The starting design was a nanobody (VHH) that sat against an FCD domain-containing protein from Pseudomonadota, reaching it with all three CDR loops. Structures and binding changes alike came from computational modelling, and none was measured.

Target sequence: MLETEAVRMIILSGVIPPDALSAVEKLRQTPADAPRSEVVVADGDFHRAIIRASGSPRLQRSYAMLESEIELLLVLQQPCYEDPQDIVADHEHLIECLRSRDFETARAAFVEHWEDLSTKLLRANFESRR

Starting nanobody: DVQLVESGGGLVQPGGSLRLSCAASGDTFSSYFYGWYRQAPGKQRELVATIFTNGRTNYADSVKGRFTISRDNAKNTVYLQMNSLRPEDTAVYYCNAESVRDTEIGGDYWGQGTLVTVSS

Here is the predicted structure of the unmutated complex.
Amino acid sequence: MLETEAVRMIILSGVIPPDALSAVEKLRQTPADAPRSEVVVADGDFHRAIIRASGSPRLQRSYAMLESEIELLLVLQQPCYEDPQDIVADHEHLIECLRSRDFETARAAFVEHWEDLSTKLLRANFESRR
Amino acid sequence: DVQLVESGGGLVQPGGSLRLSCAASGDTFSSYFYGWYRQAPGKQRELVATIFTNGRTNYADSVKGRFTISRDNAKNTVYLQMNSLRPEDTAVYYCNAESVRDTEIGGDYWGQGTLVTVSS
Repeated sequence: MLETEAVRMIILSGVIPPDALSAVEKLRQTPADAPRSEVVVADGDFHRAIIRASGSPRLQRSYAMLESEIELLLVLQQPCYEDPQDIVADHEHLIECLRSRDFETARAAFVEHWEDLSTKLLRANFESRR
Repeated sequence: DVQLVESGGGLVQPGGSLRLSCAASGDTFSSYFYGWYRQAPGKQRELVATIFTNGRTNYADSVKGRFTISRDNAKNTVYLQMNSLRPEDTAVYYCNAESVRDTEIGGDYWGQGTLVTVSS
């Protein structure tokens, strides 16, 4: 998982990336009827901020190469949420896990976050085949 | 400004149970997530259990299946139910509260601790 090293570095530094906090606040302030692109940009800003905290140019380049694919996945997940504030709650939980300073707790939360996306996309694909 | 007071510690035989309580006062209870830590003599303080604002929990491997953390927002209280206690669980147990909004990790509050002794 791309974010594992970044999670380790955030916990070691003892500082939540300010840009990740700003991204969650932007999500929180986004109106329920806002264009999907605004939510996707803010969601992407969160993950980009997490990857930057790794301090690894290699990880940042890897994320940049995958960015359009990641943004597509984020667009596809938005219709799967019944309440837009659930997106906010999911990302707030990731930040709380980082604050717990337990690497395994934080790593597992980030893995679960992406596994939940995969489950939603598989469910949506199953429904479209019907 | 949160004050935390632990209670419920004591002497118990191996295999026994105890329930620890952490009463929180001062600032808004729901603006913090909570944890129980313990420190045995001569050892570093270690995380035992965490309860997040969304109600999710996490446990150290050494206590999984035996300990349960919970919170009662109406009573501003966090609990640690400890079952199947072992001598290695002997420690001073501390309640911890951490703000959900700060950029720096570690701007948190601690109680004075409650002693749990598991002995024959």

Residues are numbered sequentially along each chain, without an antibody numbering scheme. The binder's F33 in CDR1 and F52 in CDR2 lay against the target helix bearing H93, E96, R99 and S100. CDR2 added hydrogen bonds to the target's H93, E96 and T105 and a salt bridge to its E112. CDR3 bonded through its backbone to the target's G14, I16 and R99, and held the binder's R101 near the like-charged target R28.

The first step swapped T to D at position 53 and N to G at position 54 of the binder. T53 had hydrogen-bonded to target E96, and N54 to target H93. The variant was predicted to bind far more weakly than the starting design, and it could not be placed reliably on the target. An aspartate may have been repelled by E96, and glycine had no side chain to offer H93, but the effects could not be separated.

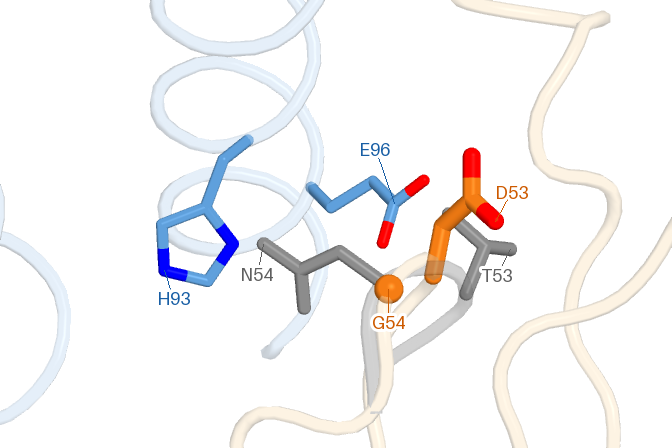
T to D at 53 and N to G at 54, overlaid on the earlier pose, with old side chains in gray, new in orange, and target H93 and E96 in blue. Throughout, dashed lines are the polar contacts of just the one model drawn; the discussion ignores those that don't recur across predictions.

The second step swapped N to T at position 54 alone, where the asparagine both touched and hydrogen-bonded to target H93. Under this swap, predicted affinity fell steeply, and the starting design was kept. No dependable pose emerged. Threonine is also polar, but its shorter, branched side chain may not have reached the histidine in the same way.

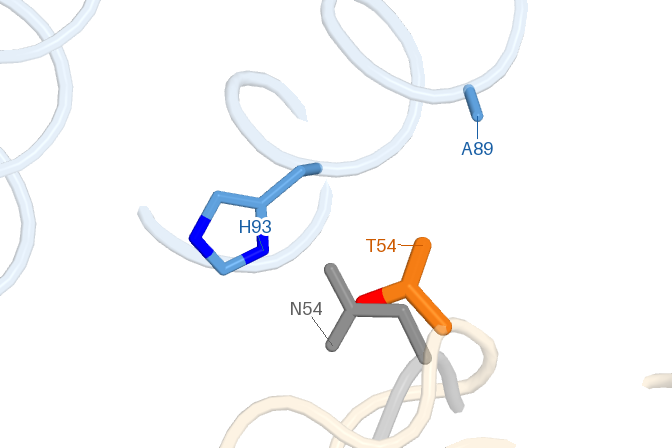
N to T at 54, with target A89 and H93.

The third step swapped E to I at position 98 in CDR3, where the glutamate only grazed the target's R99 and R101. Scored against the starting design, its modelled binding was judged better, and the swap was carried forward. I98 rested against target R99 and S100, although the binder's F52 lost its contact with that serine. The likely gain came from replacing a poorly paired charge with a side chain that could pack.

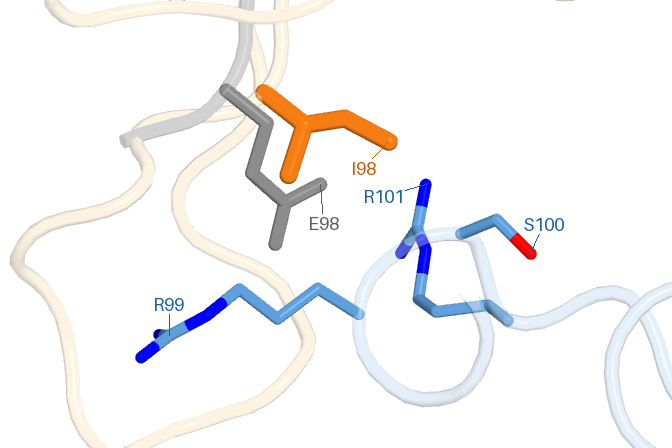
E to I at 98, with target R99, S100 and R101.

The fourth step swapped T to R at position 53, I to N at position 98 and R to Y at position 101. T53 had bonded to target E96, I98 had lain against target R99 and S100, and the binder's R101 had only brushed R99. The variant was predicted to bind more tightly and became the best design so far.

R53 formed salt bridges with target E92 and E96 and kept the backbone hydrogen bond to E96. Y101 lay against target V24 and E92 and hydrogen-bonded to the latter, while N98 hardly reached R99. Elsewhere in the binder, F52 regained target S100, the S99 backbone bonded to target R99, and V100 met target E92. Better pairing with the glutamates plausibly outweighed the packing lost at 98, though no swap was tested alone.

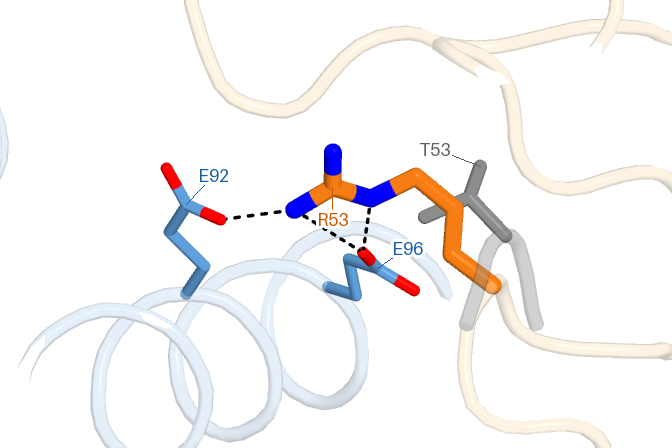
T to R at 53, with target E92 and E96.

The fifth step swapped R to W at position 53 and Y to H at position 101. The arginine had paired with target E92 and E96, and the tyrosine had touched target V24 and E92. Computed affinity dropped sharply, and neither swap was kept. With no trustworthy pose, the cause could only be inferred: tryptophan cannot form salt bridges, and histidine lacks tyrosine's reach.

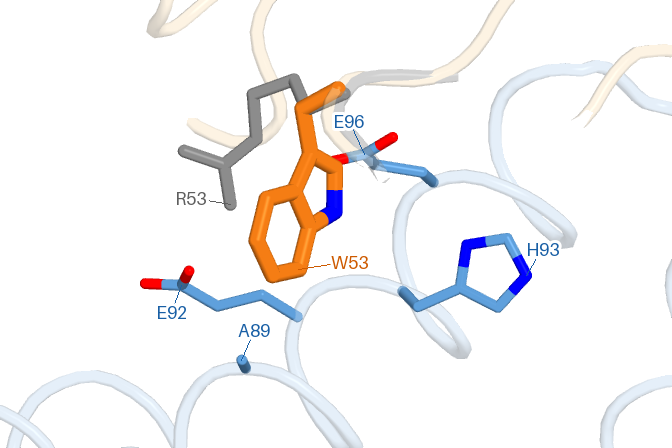
R to W at 53, overlaid on the earlier pose, with target A89, E92, H93 and E96.

The sixth step swapped F to L at position 52 and Y to R at position 101. F52 had spread across the target's H93, E96, C97, S100 and T105, while Y101 had bonded to its E92. Against the best design so far, predicted binding was judged far worse. The placement was uncertain, but leucine may have covered too little of the helix, and arginine may have been repelled by target R28.

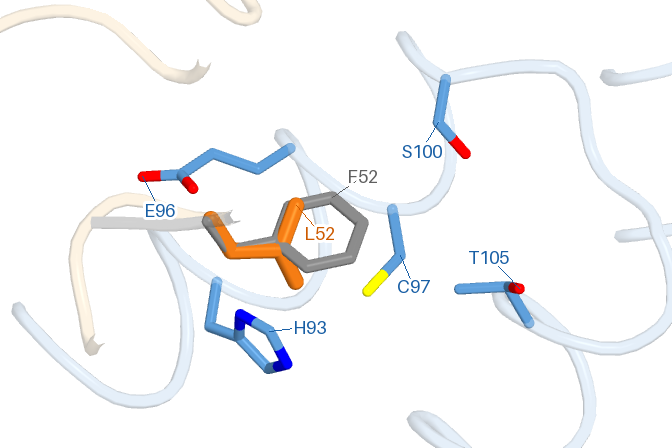
F to L at 52, overlaid on the earlier pose, with target H93, E96, C97, S100 and T105.

The seventh step swapped N to G at position 58 and D to E at position 108. N58 had hydrogen-bonded to the target's D102 and T105. D108, salt-bridged to target R101 at the start, by now only skimmed that residue and R99. The variant was predicted to bind more tightly, and both swaps were carried forward. E108 made a salt bridge with target R101, G58 scarcely met T105, and the binder's framework residue L47 settled against target D102. The longer acid probably reached the arginine more easily, and glycine may have let the framework approach. Either could account for the gain.

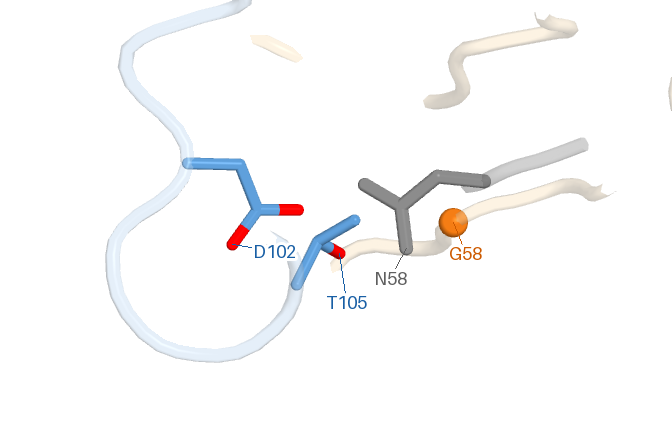
N to G at 58, with target D102 and T105.

The eighth step swapped S to Q at position 99, D to T at position 102 and T to D at position 103, all in CDR3. The serine's backbone had bonded to target R99, the aspartate had lightly touched it, and the threonine no longer had a stable partner. Under these swaps, expected affinity went far down. No reliable pose was found, and the old contacts did not explain so large a loss, though the loop's shape may have changed.

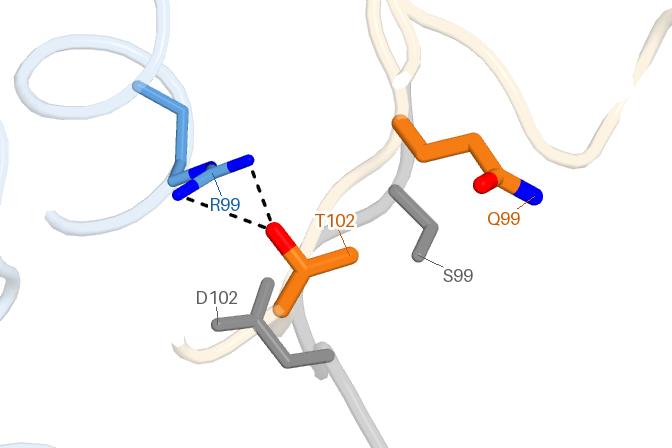
D to T at 102 and S to Q at 99, with target R99.

The ninth step swapped F to L at position 33 and S to G at position 99. F33 had rested on the target's E96, R99 and S100, and the S99 backbone had bonded to that same arginine. Modelled binding was judged much worse than that of the best design so far, with no settled pose. Leucine may have been a poor substitute for the flat ring, or glycine may have loosened CDR3.

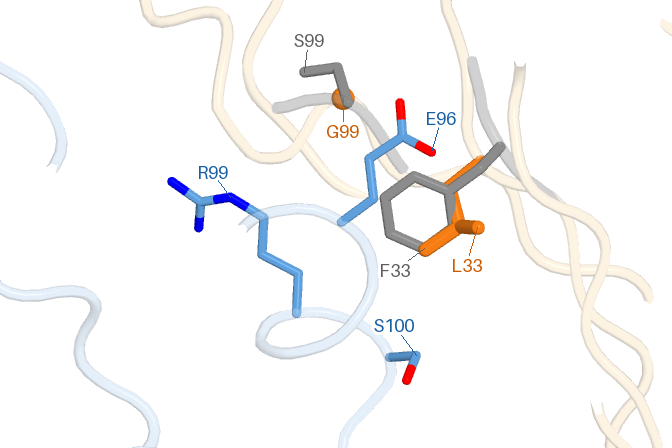
F to L at 33 and S to G at 99, overlaid on the earlier pose, with target E96, R99 and S100.

The tenth step swapped S to N at position 30 and F to Y at position 33, both in CDR1. S30 had no lasting contact, while F33 covered target E96, R99 and S100. The variant was predicted to bind far more weakly. N30 also found no steady partner. Y33 still lay against E96 and R99 and hydrogen-bonded to the target backbone at E96 and S100, but no longer packed against S100. These contacts did not readily explain the size of the drop, although burying a hydroxyl may have cost more than its bonds returned.

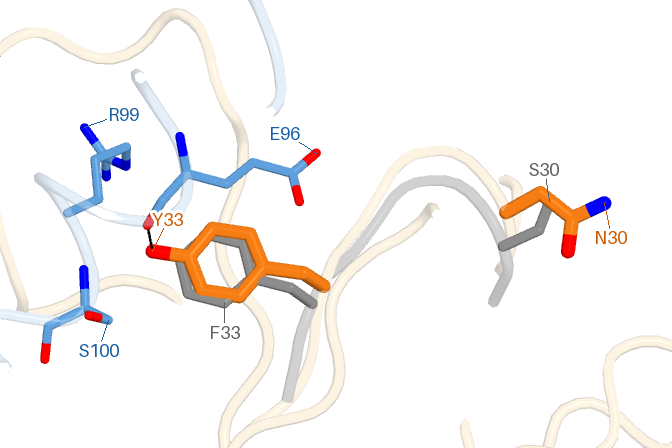
F to Y at 33 and S to N at 30, with target E96, R99 and S100.

The eleventh step swapped Y to D at position 101 and E to D at position 108. Y101 had touched and hydrogen-bonded to target E92, and E108 had paired with target R101. Predicted affinity fell a long way, and the pose was unresolved. An aspartate near E92 would probably be repelled, while the shorter acid at 108 may have lost its salt bridge.

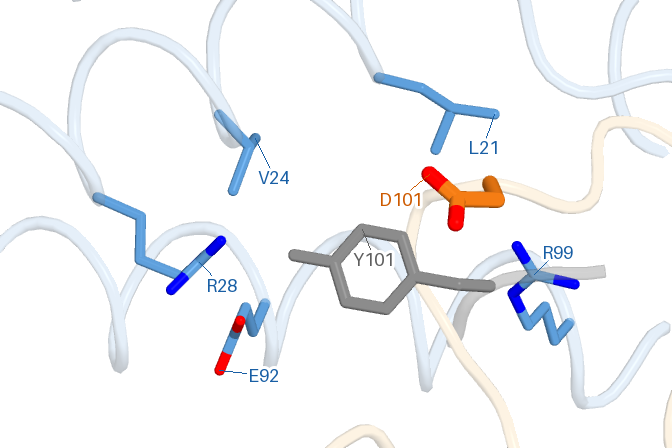
Y to D at 101, with target L21, V24, R28, E92 and R99.

The twelfth step swapped R to Q at position 56 and V to E at position 100. R56 had lain along target H93 and formed a salt bridge with E112, and V100 had nestled among target E92, I95 and E96, its backbone bonded to R99. Computed binding was judged far worse, with no credible pose. Both swaps made the binder more negative opposite target glutamates, a likely source of the loss.

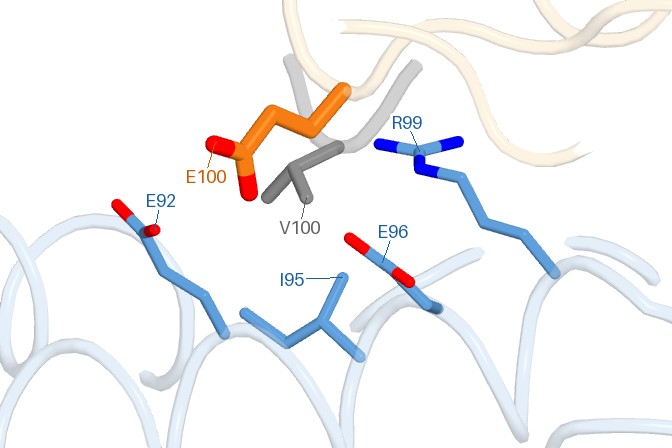
V to E at 100, overlaid on the earlier pose, with target E92, I95, E96 and R99.

The thirteenth step swapped F to Y at position 33 and Y to H at position 101. The phenylalanine had covered target E96, R99 and S100, and the tyrosine had bonded to target E92. The variant was expected to bind much more weakly than the best design so far and could not be positioned with confidence. Each swap had appeared in an earlier losing pair, which cast suspicion on both without isolating either.

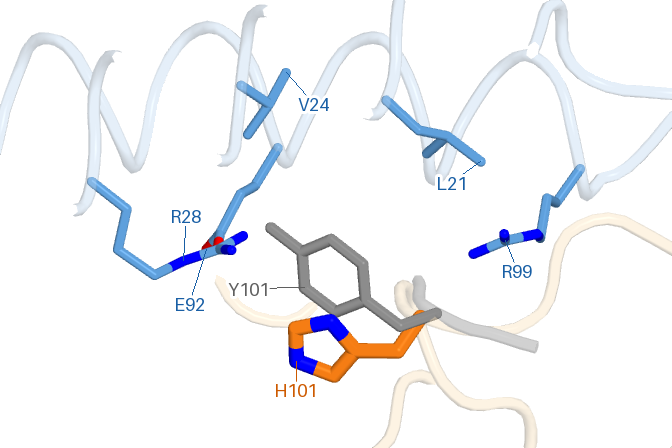
Y to H at 101, with target L21, V24, R28, E92 and R99.

The fourteenth step swapped N to A at position 54 and S to E at position 99. N54 had hydrogen-bonded to target H93, and the S99 backbone to target R99. Under this pair, modelled affinity dropped heavily, leaving no clear pose. Alanine cannot make asparagine's side-chain hydrogen bond, which fitted the earlier losses at 54, though the larger, charged residue at 99 may also have contributed.

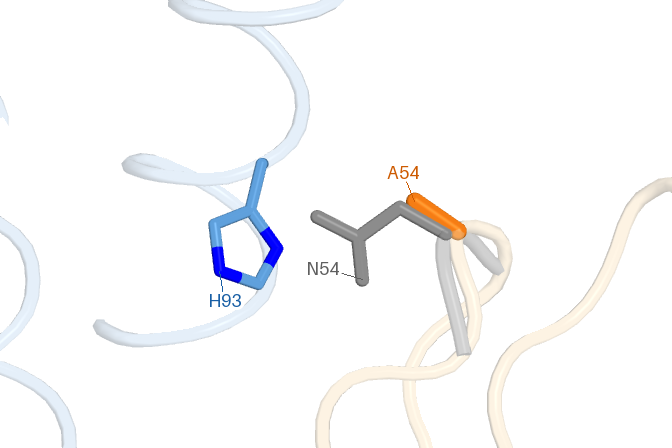
N to A at 54, overlaid on the earlier pose, with target H93.

The fifteenth step swapped R to N at position 56 and S to W at position 99. R56 had engaged target H93 and E112, while S99 held target R99 through its backbone. Set against the best design so far, predicted binding was judged far poorer, and the pose remained uncertain. Asparagine would forfeit the salt bridge, and a bulky tryptophan may have distorted CDR3.

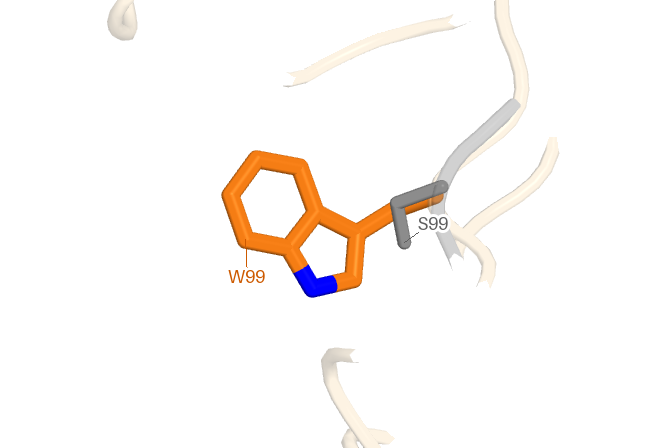
S to W at 99, overlaid on the earlier pose.

The sixteenth step swapped F to G at position 52 and V to I at position 100. F52 had covered the target patch around H93, C97 and T105, and V100 had fitted against target E92, I95 and E96. The variant was predicted to bind far more weakly and had no dependable placement. Removing the whole ring seemed the likelier cause, but crowding by isoleucine could not be excluded.

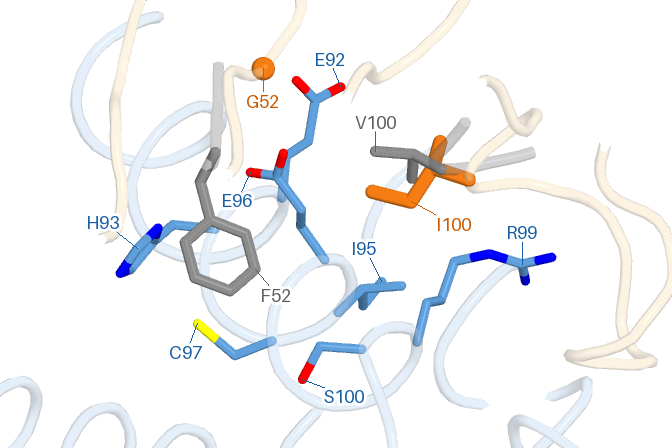
V to I at 100 and F to G at 52, with target E92, H93, I95, E96, C97, R99 and S100.

The seventeenth step swapped R to T at position 53, Y to R at position 101 and G to Q at position 107. R53 had bridged target E92 and E96, Y101 had bonded to E92, and G107 had no regular contact. Computed affinity went down sharply. The binder shifted, so that T53 hydrogen-bonded to target E92, and the new arginine paired with target E25 while lying near the like-charged R28. The binder's F33 left target R99 and S100 and picked up E92, its L47 moved from target D102 to E96, and its T50 bonded to E96. This suggested that R53 and Y101 had together helped hold the binder in register along the helix.

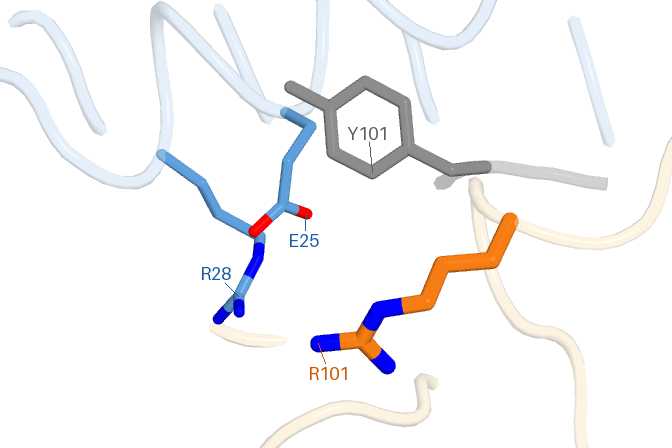
Y to R at 101, with the old binder overlaid on the new pose beside target E25 and R28.

The eighteenth step swapped D to T at position 102 and I to K at position 105. The aspartate had only grazed target R99, and the isoleucine no longer held any steady contact. Modelled binding was judged better than that of the best design so far, and both swaps were kept. The T102 backbone hydrogen-bonded to target R99, while K105 had no stable partner. Threonine may have helped the loop settle against the arginine, though a contribution from lysine remained possible. The same threonine had appeared in the eighth step, so that loss probably involved the accompanying swaps.

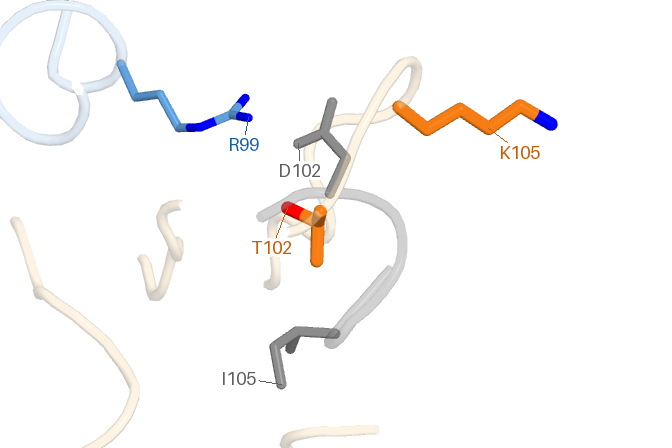
D to T at 102 and I to K at 105, with target R99.

That variant was the best design overall: DVQLVESGGGLVQPGGSLRLSCAASGDTFSSYFYGWYRQAPGKQRELVATIFRNGRTGYADSVKGRFTISRDNAKNTVYLQMNSLRPEDTAVYYCNANSVYTTEKGGEYWGQGTLVTVSS

It differed from the start by R53, G58, N98, Y101, T102, K105 and E108. It was predicted to bind far better than the starting design, and its interface was modelled with confidence. In that model the binder's Y37 also hydrogen-bonded to target R101, N98 rested against target R99, and Y101 touched target R28 as well as E92.

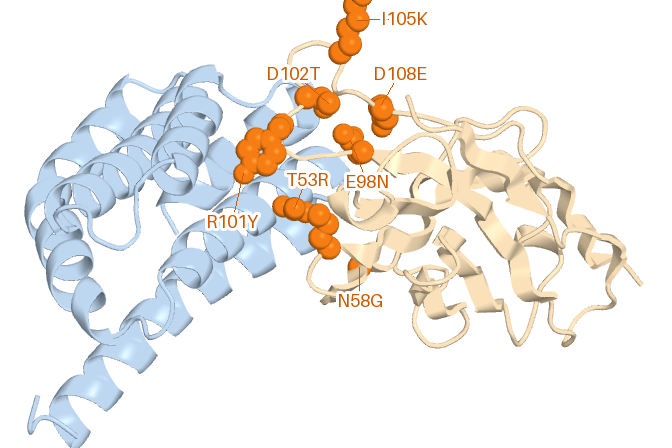
The whole final complex, with the target in pale blue, the binder in pale orange and the side chains that differ from the start as orange spheres.

The predictions favored a binder that covered the target helix from E92 to S100 and matched the charges around it. On the binder, that meant phenylalanines at 33 and 52 and a compact valine at 100 for packing, asparagine at 54 for target H93, and tyrosine at 101 for target E92. Arginines at 53 and 56 met the target's E92, E96 and E112, and glutamate at 108 reached its R101. The CDR3 backbone at 99, 100 and 102 held target R99, so loop shape probably mattered too.

The predictions disfavored variants that put acids at binder positions 53, 100 or 101, facing the target's glutamates, or that removed the arginines at 53 and 56. They also went against variants that shrank the ring at 33 or 52, added a hydroxyl at 33, or replaced N54, S99 or Y101. Among these losses only N to T at position 54 was tested alone, so the other cautions rest on swaps made in combination.